The target was large ribosomal subunit protein uL16c, a component of the chloroplast ribosome. Its binding site spanned a helix, neighboring strands and loops, and the starting design was a helical minibinder of 66 residues.

Target sequence: MLSPKRTRFRKQHRGRMKGISSRGNHISFGKYALQALEPAWITSRQIEAGRRAMTRNARRGGKIWVRIFPDKPVTLRPAETRMGSGKGSPEYWVAVVKPGRILYEMGGVTENIARRAISLAASKMPKRTQFIIS

Starting binder sequence: MSYEEKKEKIRRALERLRRKDKDAAINKIYWLLTKFYIKLEDAPEEDKEKIKSIIRMLRRMLRELQ

Computed backbone of the complex, before any changes:
């Protein structure tokens, strides 16, 4: 089965280009989500802390989606990054998020469980977030 | 299990998963990326390149699914 058809590409691309144009701003997998309200750099450890908090509170049949990953390296010293003398390895990694970005999604649980789990994940975030329902 | 064996096991599992459920495969890749970036921060120097190799594979597979 081969042939990619224009309908598939067009539907995917056009639907995501409507209005806001920011990727990852809508719930795609679950019924509940945590959404960023402010720009932020979210560290790898903050992301994992949020995931763990949600997992602890939704283990019975709940499903969790993590919608970001920490792909930006950060060093703690101002540096000449190329062949600068003494520029070392990154100290940690962050995900760069803009307002509207979905951070986590949750499904297969009641709204009360989702609110509790996502509230705990929100407490691990460095900036303001909100709970949303699909 | 060595990082090379782990890399191959992950690759095969993701290939099976994406044939059944593309969105589930994407979700698993996001989680695995976070996991391996954390491992990279704490890894001894001799393991860093092996972990980066897994990260590169995961990022390539993610691009292919988008």
């Amino acid at each position: 089965m081969l042939s990619p058809k224009r309908t598939r590409f067009r539907k995917q691309h056009r639907g995501r280009m409507k209005g806001i144009s920011s990727r990852g701003n809508h719930i795609s997998f679950g019924k509940y989500a945590l959404q960023a309200l402010e720009p932020a750099w979210i560290t790898s450890r903050q992301i994992e802390a949020g995931r763990r908090a949600m997992t602890r509170n939704a283990r019975r049949g709940g499903k969790i989606w993590v919608r970001i990953f920490p792909d930006k390296p950060v060093t703690l010293r101002p540096a000449e990054t190329r062949m600068g003398s003494g520029k070392g390895s990154p100290e940690y990694w962050v995900a760069v998020v803009k307002p509207g970005r979905i951070l986590y999604e949750m499904g297969g649980v009641t709204e009360n469980i989702a609110r509790r789990a996502i509230s705990l994940a929100a407490s691990k975030m460095p900036k303001r977030t909100q709970f949303i329902i699909s | 299990m060595s990082y090379e064996e782990k890399k191959e096991k992950i690759r095969r599992a993701l290939e099976r998963l994406r044939r059944k459920d593309k969105d589930a495969a994407i979700n698993k890749i996001y989680w695995l990326l976070t996991k391996f970036y954390i491992k990279l921060e704490d890894a001894p120097e001799e393991d860093k390149e092996k972990i980066k190799s897994i990260i590169r594979m995961l990022r390539r597979m993610l691009r292919e699914l988008q």

On the target, the helix contributed S44, R45, I47, E48 and R51, the strands K63 to V66 and E91 to W93, and the loops F29 and I68 to D71. The binder met this surface mainly with its second helix. All structures and binding outcomes described here were predicted by computation, and none came from an experiment. Each trial mutated the binder and was compared with the best design so far, from which it was made.

Trial 1 introduced E41Q. Binder E41, on the second helix, formed a salt bridge with target R45, hydrogen-bonded to S44 and the W93 backbone, and lay against Y92 and W93. The mutation was computed to be unfavorable. Glutamine retained only the Y92 contact despite its similar size, suggesting that the polar network depended on the charged carboxylate.

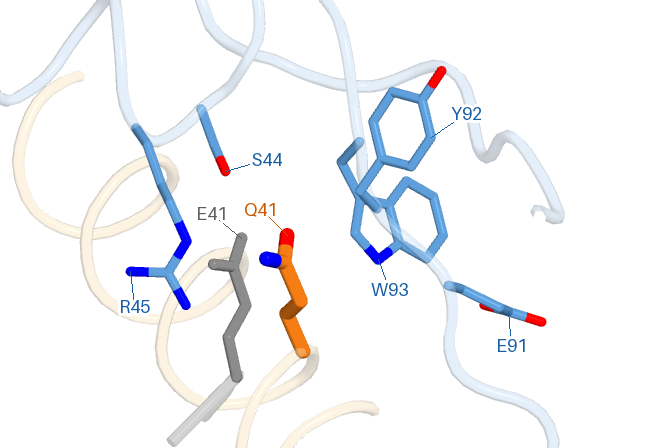
E41Q with target S44, R45, Y92 and W93, showing the old side chain in gray, the new one in orange and target residues in blue. These views use one predicted model apiece and draw its polar contacts as dashes; the text counts only contacts that most of the models share.

In trial 2, E41K put a positive charge in place of the glutamate paired with target R45. This was predicted to be severely damaging. No reliable binding arrangement emerged, plausibly because lysine would repel R45 and could not accept the hydrogen bonds that glutamate had.

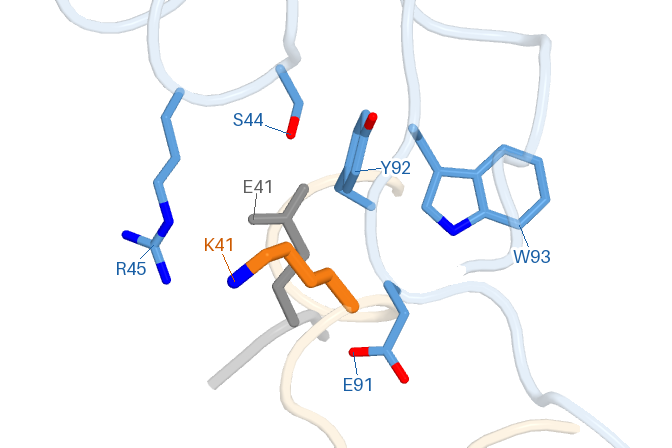
E41K beside target S44, R45, Y92 and W93.

Trial 3 combined L33V and T34I in the middle of the second helix, where binder L33 touched target F69 and binder T34 touched target I47 and P70. The modelled interface deteriorated. Both new side chains kept those partners, but binder Y30 lost target I68 and binder Y37 lost target F69. The altered shapes may have disturbed nearby packing, although neither mutation could be singled out.

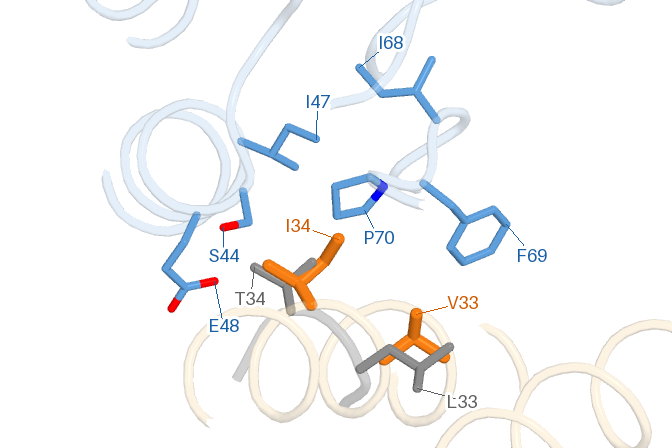
L33V and T34I with target I47, F69 and P70.

Trial 4 paired E41A with L62E. Binder E41 held the polar network around target S44 and R45, while binder L62, on the third helix, rested on target F69. The pair was computed to be unfavorable. The binder shifted, its A41 only grazing target R45 and its E62 forming a salt bridge with target K127. Binder Y30 lost target R67 and I68, and binder Y37 lost target F69. The new ion pair apparently did not offset these combined losses.

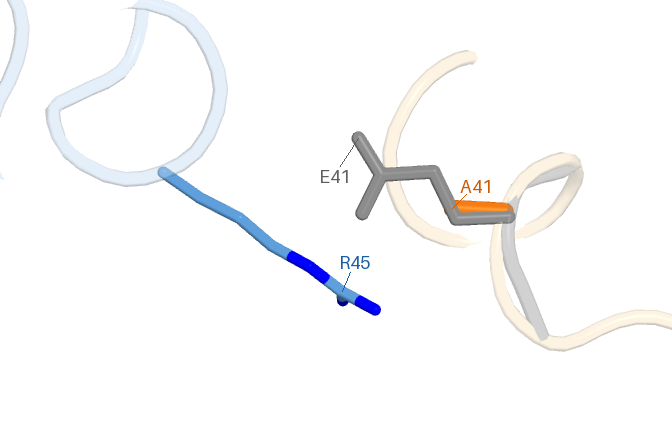
E41A near target R45, with the old binder superimposed on the new pose.

Trial 5 made D42W, replacing the second-helix aspartate that formed another salt bridge with target R45. The modelled interface deteriorated sharply, and the binder could no longer be placed with confidence. Loss of the charge pair, together with a bulky ring at a polar site, was a likely cause.

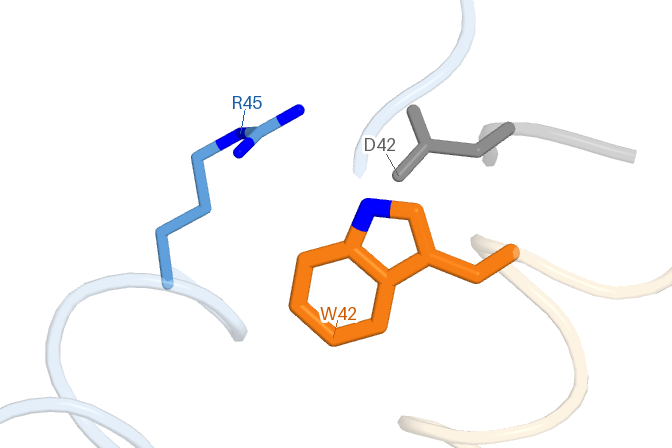
D42W next to target R45.

In trial 6, D42T exchanged the same partner of target R45 for a small, neutral residue. The change was predicted to be damaging. Threonine made only marginal contact with R45. Since it added little bulk, the result suggested that the negative charge itself was useful here.

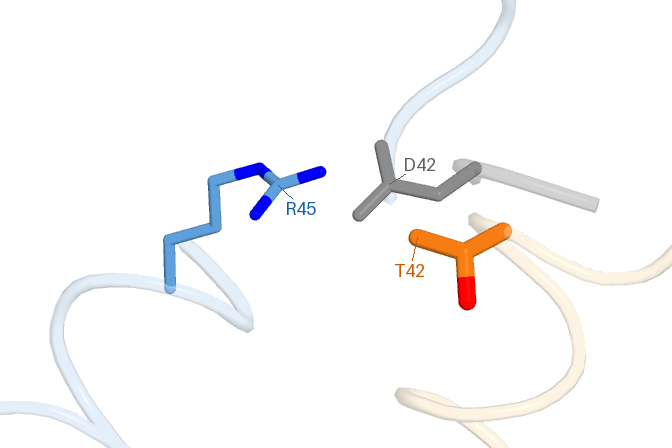
D42T next to target R45.

Trial 7 tested Y30W on the second helix, where the tyrosine lay along target R67, I68 and F69. It was computed to be unfavorable. Tryptophan touched target V66 and R67 but neither I68 nor F69, so the larger ring may have fitted poorly against this loop.

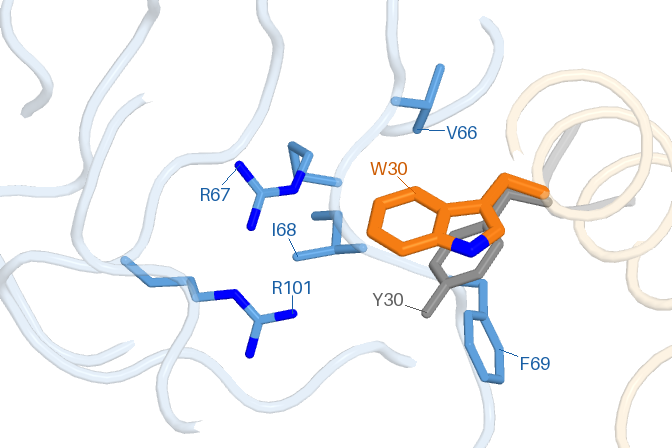
Y30W with target V66, R67, I68 and F69.

Trial 8 brought together K22R and T34V, both on the second helix. Binder K22 had no persistent target contact, whereas T34 sat against target I47 and P70. The modelled interface improved greatly, and both mutations were carried forward. Binder R22 also lacked a steady partner, while V34 packed against target I47 and F69. Valine resembles threonine in shape but has a methyl in place of the hydroxyl, which plausibly suited this nonpolar patch. Neither mutation was tested alone, so their shares of the gain remained unknown.

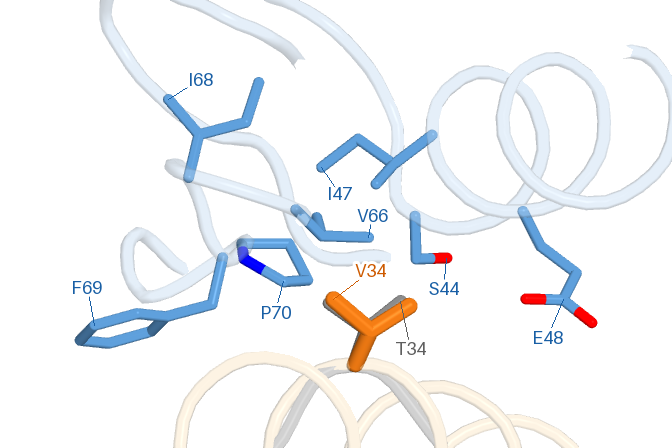
T34V among target I47, F69, P70 and neighboring residues.

Trial 9 introduced E41R into this new background, where the glutamate still engaged target S44, R45, Y92 and W93. The mutation was computed to be strongly unfavorable. As with lysine, no dependable model of the complex resulted, consistent with repulsion between a positive side chain and target R45.

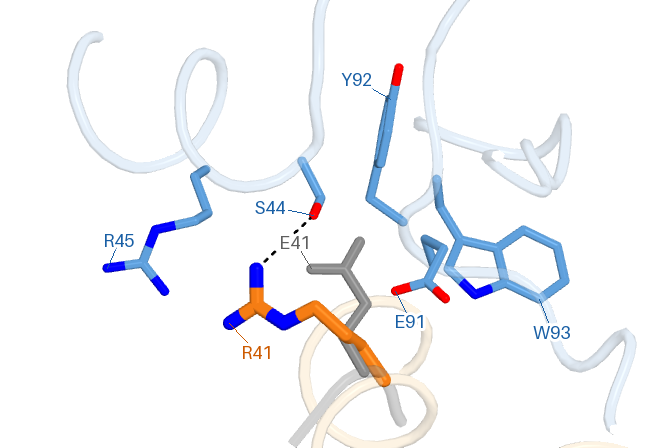
E41R beside target S44, R45, Y92 and W93.

In trial 10, E41M substituted a flexible, nonpolar chain for the glutamate bonded to target S44, R45 and W93. The prediction was that it would be highly damaging. The binder's position became uncertain even without an added positive charge, suggesting that length and hydrophobic packing could not replace the carboxylate's polar bonds.

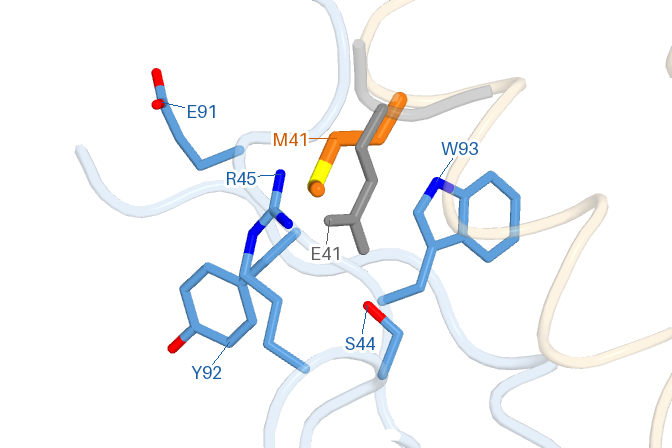
E41M beside target S44, R45, Y92 and W93.

Trial 11 made Y30V. In the best design so far, this tyrosine contacted target V66, R67 and F69. The mutation was predicted to be advantageous and was kept. Valine touched only target V66, so the contacts alone did not explain the gain. Taken with Y30W, the result hinted that a compact side chain let the helix settle more comfortably than a large ring did.

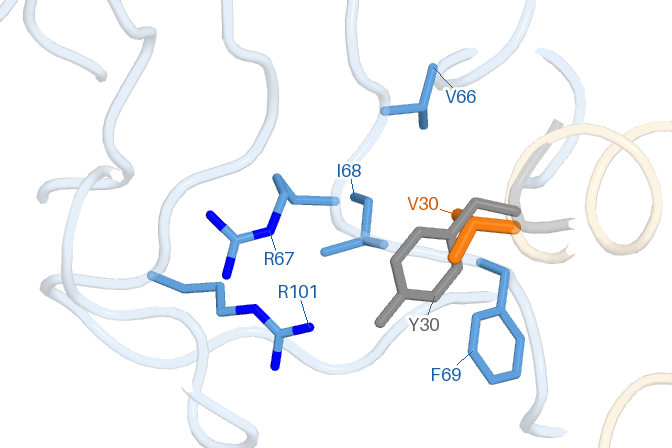
Y30V with target V66, R67, I68 and F69.

Trial 12 tested Q66V at the binder's C terminus, a loop position with no lasting target contact. It was predicted to be tolerated, with essentially no change, and was not retained. Valine found no stable partner either, as expected for a position outside the interface.

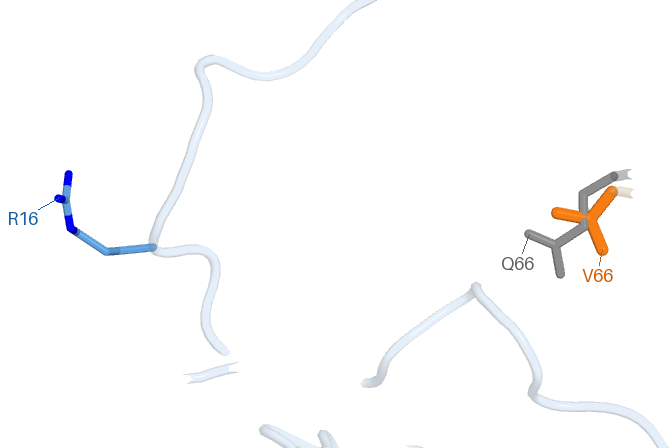
Q66V with target R16.

In trial 13, Y37W enlarged a second-helix ring that lay against target F69, P70, D71 and W93. The modelled interface deteriorated markedly. No trustworthy pose remained, perhaps because the space between the target's loop and W93 accommodated tyrosine but not the wider indole.

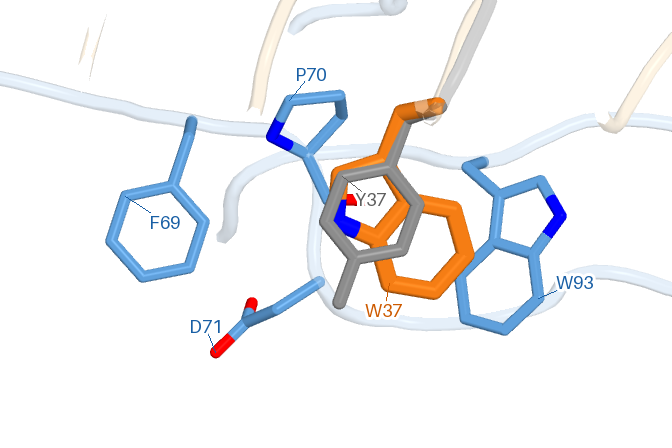
Y37W superimposed on the earlier design's pose, with target F69, P70, D71 and W93.

Trial 14 introduced N27A on the second helix, where asparagine hydrogen-bonded to the backbone of target I64 and leaned on W65. This was computed to be unfavorable. Alanine touched target F29 and W65, but its side chain could not form the hydrogen bond, which had probably helped align the binder with the strand.

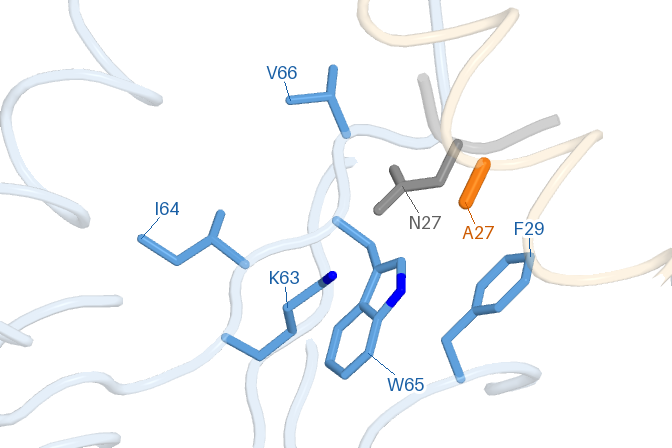
N27A with target F29, I64, W65 and V66.

Trial 15 made V34E, replacing the valine that rested on target I47 and F69. It was predicted to be very damaging, and no well-defined complex was obtained. Burying a carboxylate among nonpolar residues is costly, and nearby target E48 may have added repulsion.

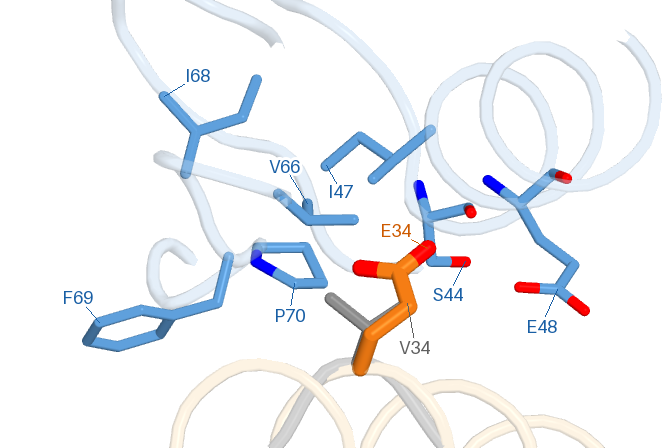
V34E superimposed on the earlier design's pose, with target I47, E48, F69 and P70.

Trial 16 combined Y37W with D42E. Binder Y37 contacted target F69, P70, D71 and W93, and binder D42 paired with target R45. Together the mutations were computed to be highly unfavorable, leaving the binding mode unresolved. Y37W had done the same alone and could account for the result. The longer acid did not rescue it, but its own effect could not be judged.

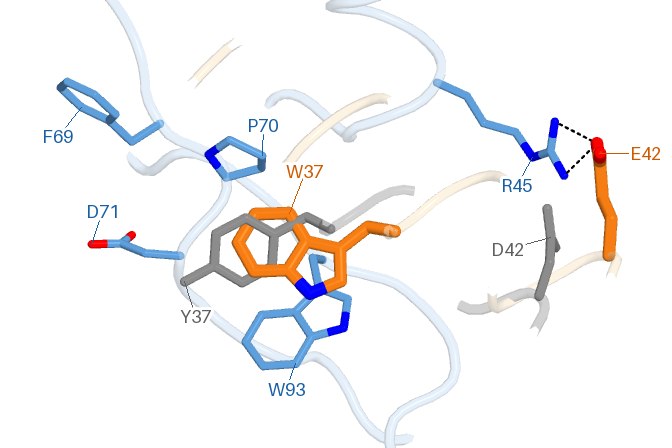
Y37W and D42E with target R45, F69, P70, D71 and W93.

Trial 17 paired D23K with E41D. Binder D23, early in the second helix, touched target F29, while E41 engaged target S44, R45, Y92 and W93. The modelled interface deteriorated substantially. Binder K23 kept the F29 contact and gained a hydrogen bond to the backbone of target S28, but D41 scarcely reached the glutamate's former partners. Aspartate is one methylene shorter, so insufficient reach was a plausible cause, although a contribution from D23K could not be excluded.

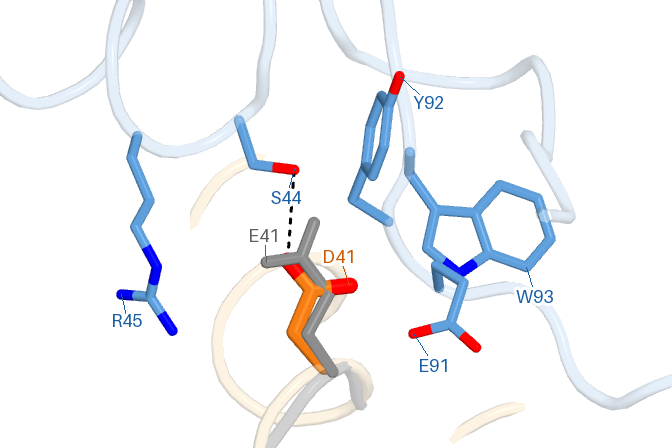
E41D beside target S44, R45, Y92 and W93.

In trial 18, N27W replaced the asparagine that bonded to the backbone of target I64 and touched W65. The mutation was predicted to be severely damaging. The binder had no convincing placement, possibly because tryptophan both removed the amide, as alanine had, and crowded the target strand.

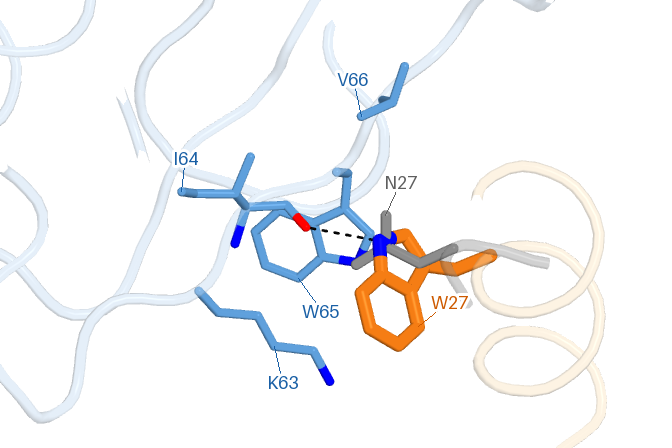
N27W with target K63, I64, W65 and V66.

Trial 19 tested W31I on the second helix, where the tryptophan lay against target R51. The change was computed to be favorable and was adopted. Isoleucine kept the R51 contact and added target V66. Binder V34 also gained target E48 and P70, and binder K35 reached target E48, suggesting that the smaller, branched side chain allowed closer seating of the helix.

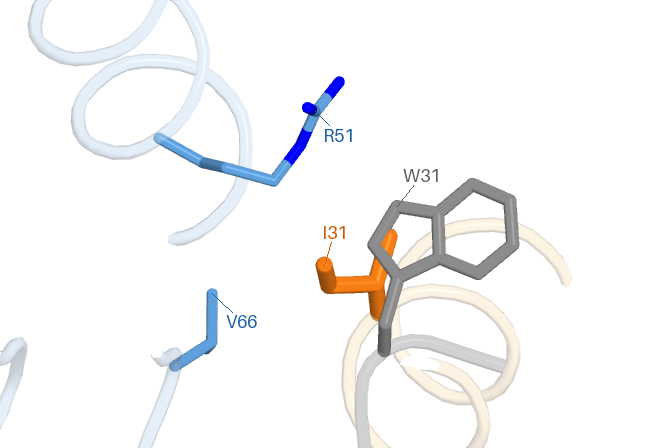
W31I with target R51 and V66.

The best design overall came from trial 19 and carried K22R, Y30V, W31I and T34V. Its modelled interface was greatly improved over that of the starting design and was predicted with confidence.

Final binder sequence: MSYEEKKEKIRRALERLRRKDRDAAINKIVILLVKFYIKLEDAPEEDKEKIKSIIRMLRRMLRELQ

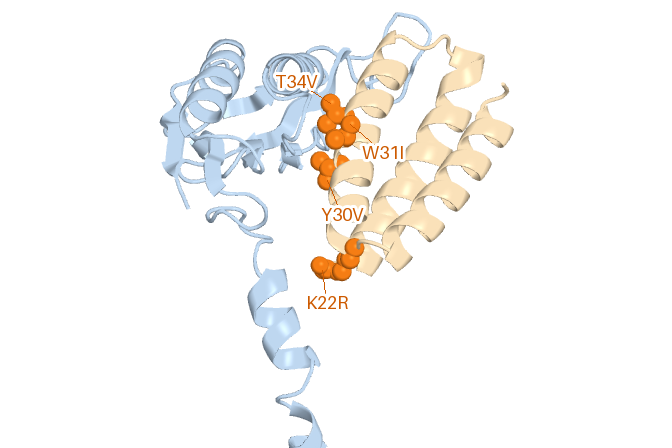
The whole final complex, with the target in pale blue, the binder in pale orange and side chains that differ from the start as orange spheres.

Against this target, the predictions favored a helix with polar anchors on either side of a compact hydrophobic middle. One anchor was binder E41, whose charge and reach appeared suited to target S44, R45 and the W93 backbone, supported by a second salt bridge from binder D42 to target R45. The other was binder N27, whose small amide hydrogen-bonded to the backbone of target I64 and V66 in the final model.

Between these anchors, the predictions preferred branched aliphatic residues at binder positions 30, 31 and 34, which together covered target I47, E48, R51, V66, F69 and P70, although the gain with V34 came only alongside K22R. Tyrosine was preferred to tryptophan at binder position 37, against target P70 and W93. Binder L33, I38, L40 and L62 supplied further packing, but their individual requirements were not established. The predictions argued against neutral or positive residues at binder position 41, and probably a shorter acid there, as well as loss of the acid at 42, loss of the amide at 27, an acid at 34, and tryptophan at 27, 30, 31, 37 or 42.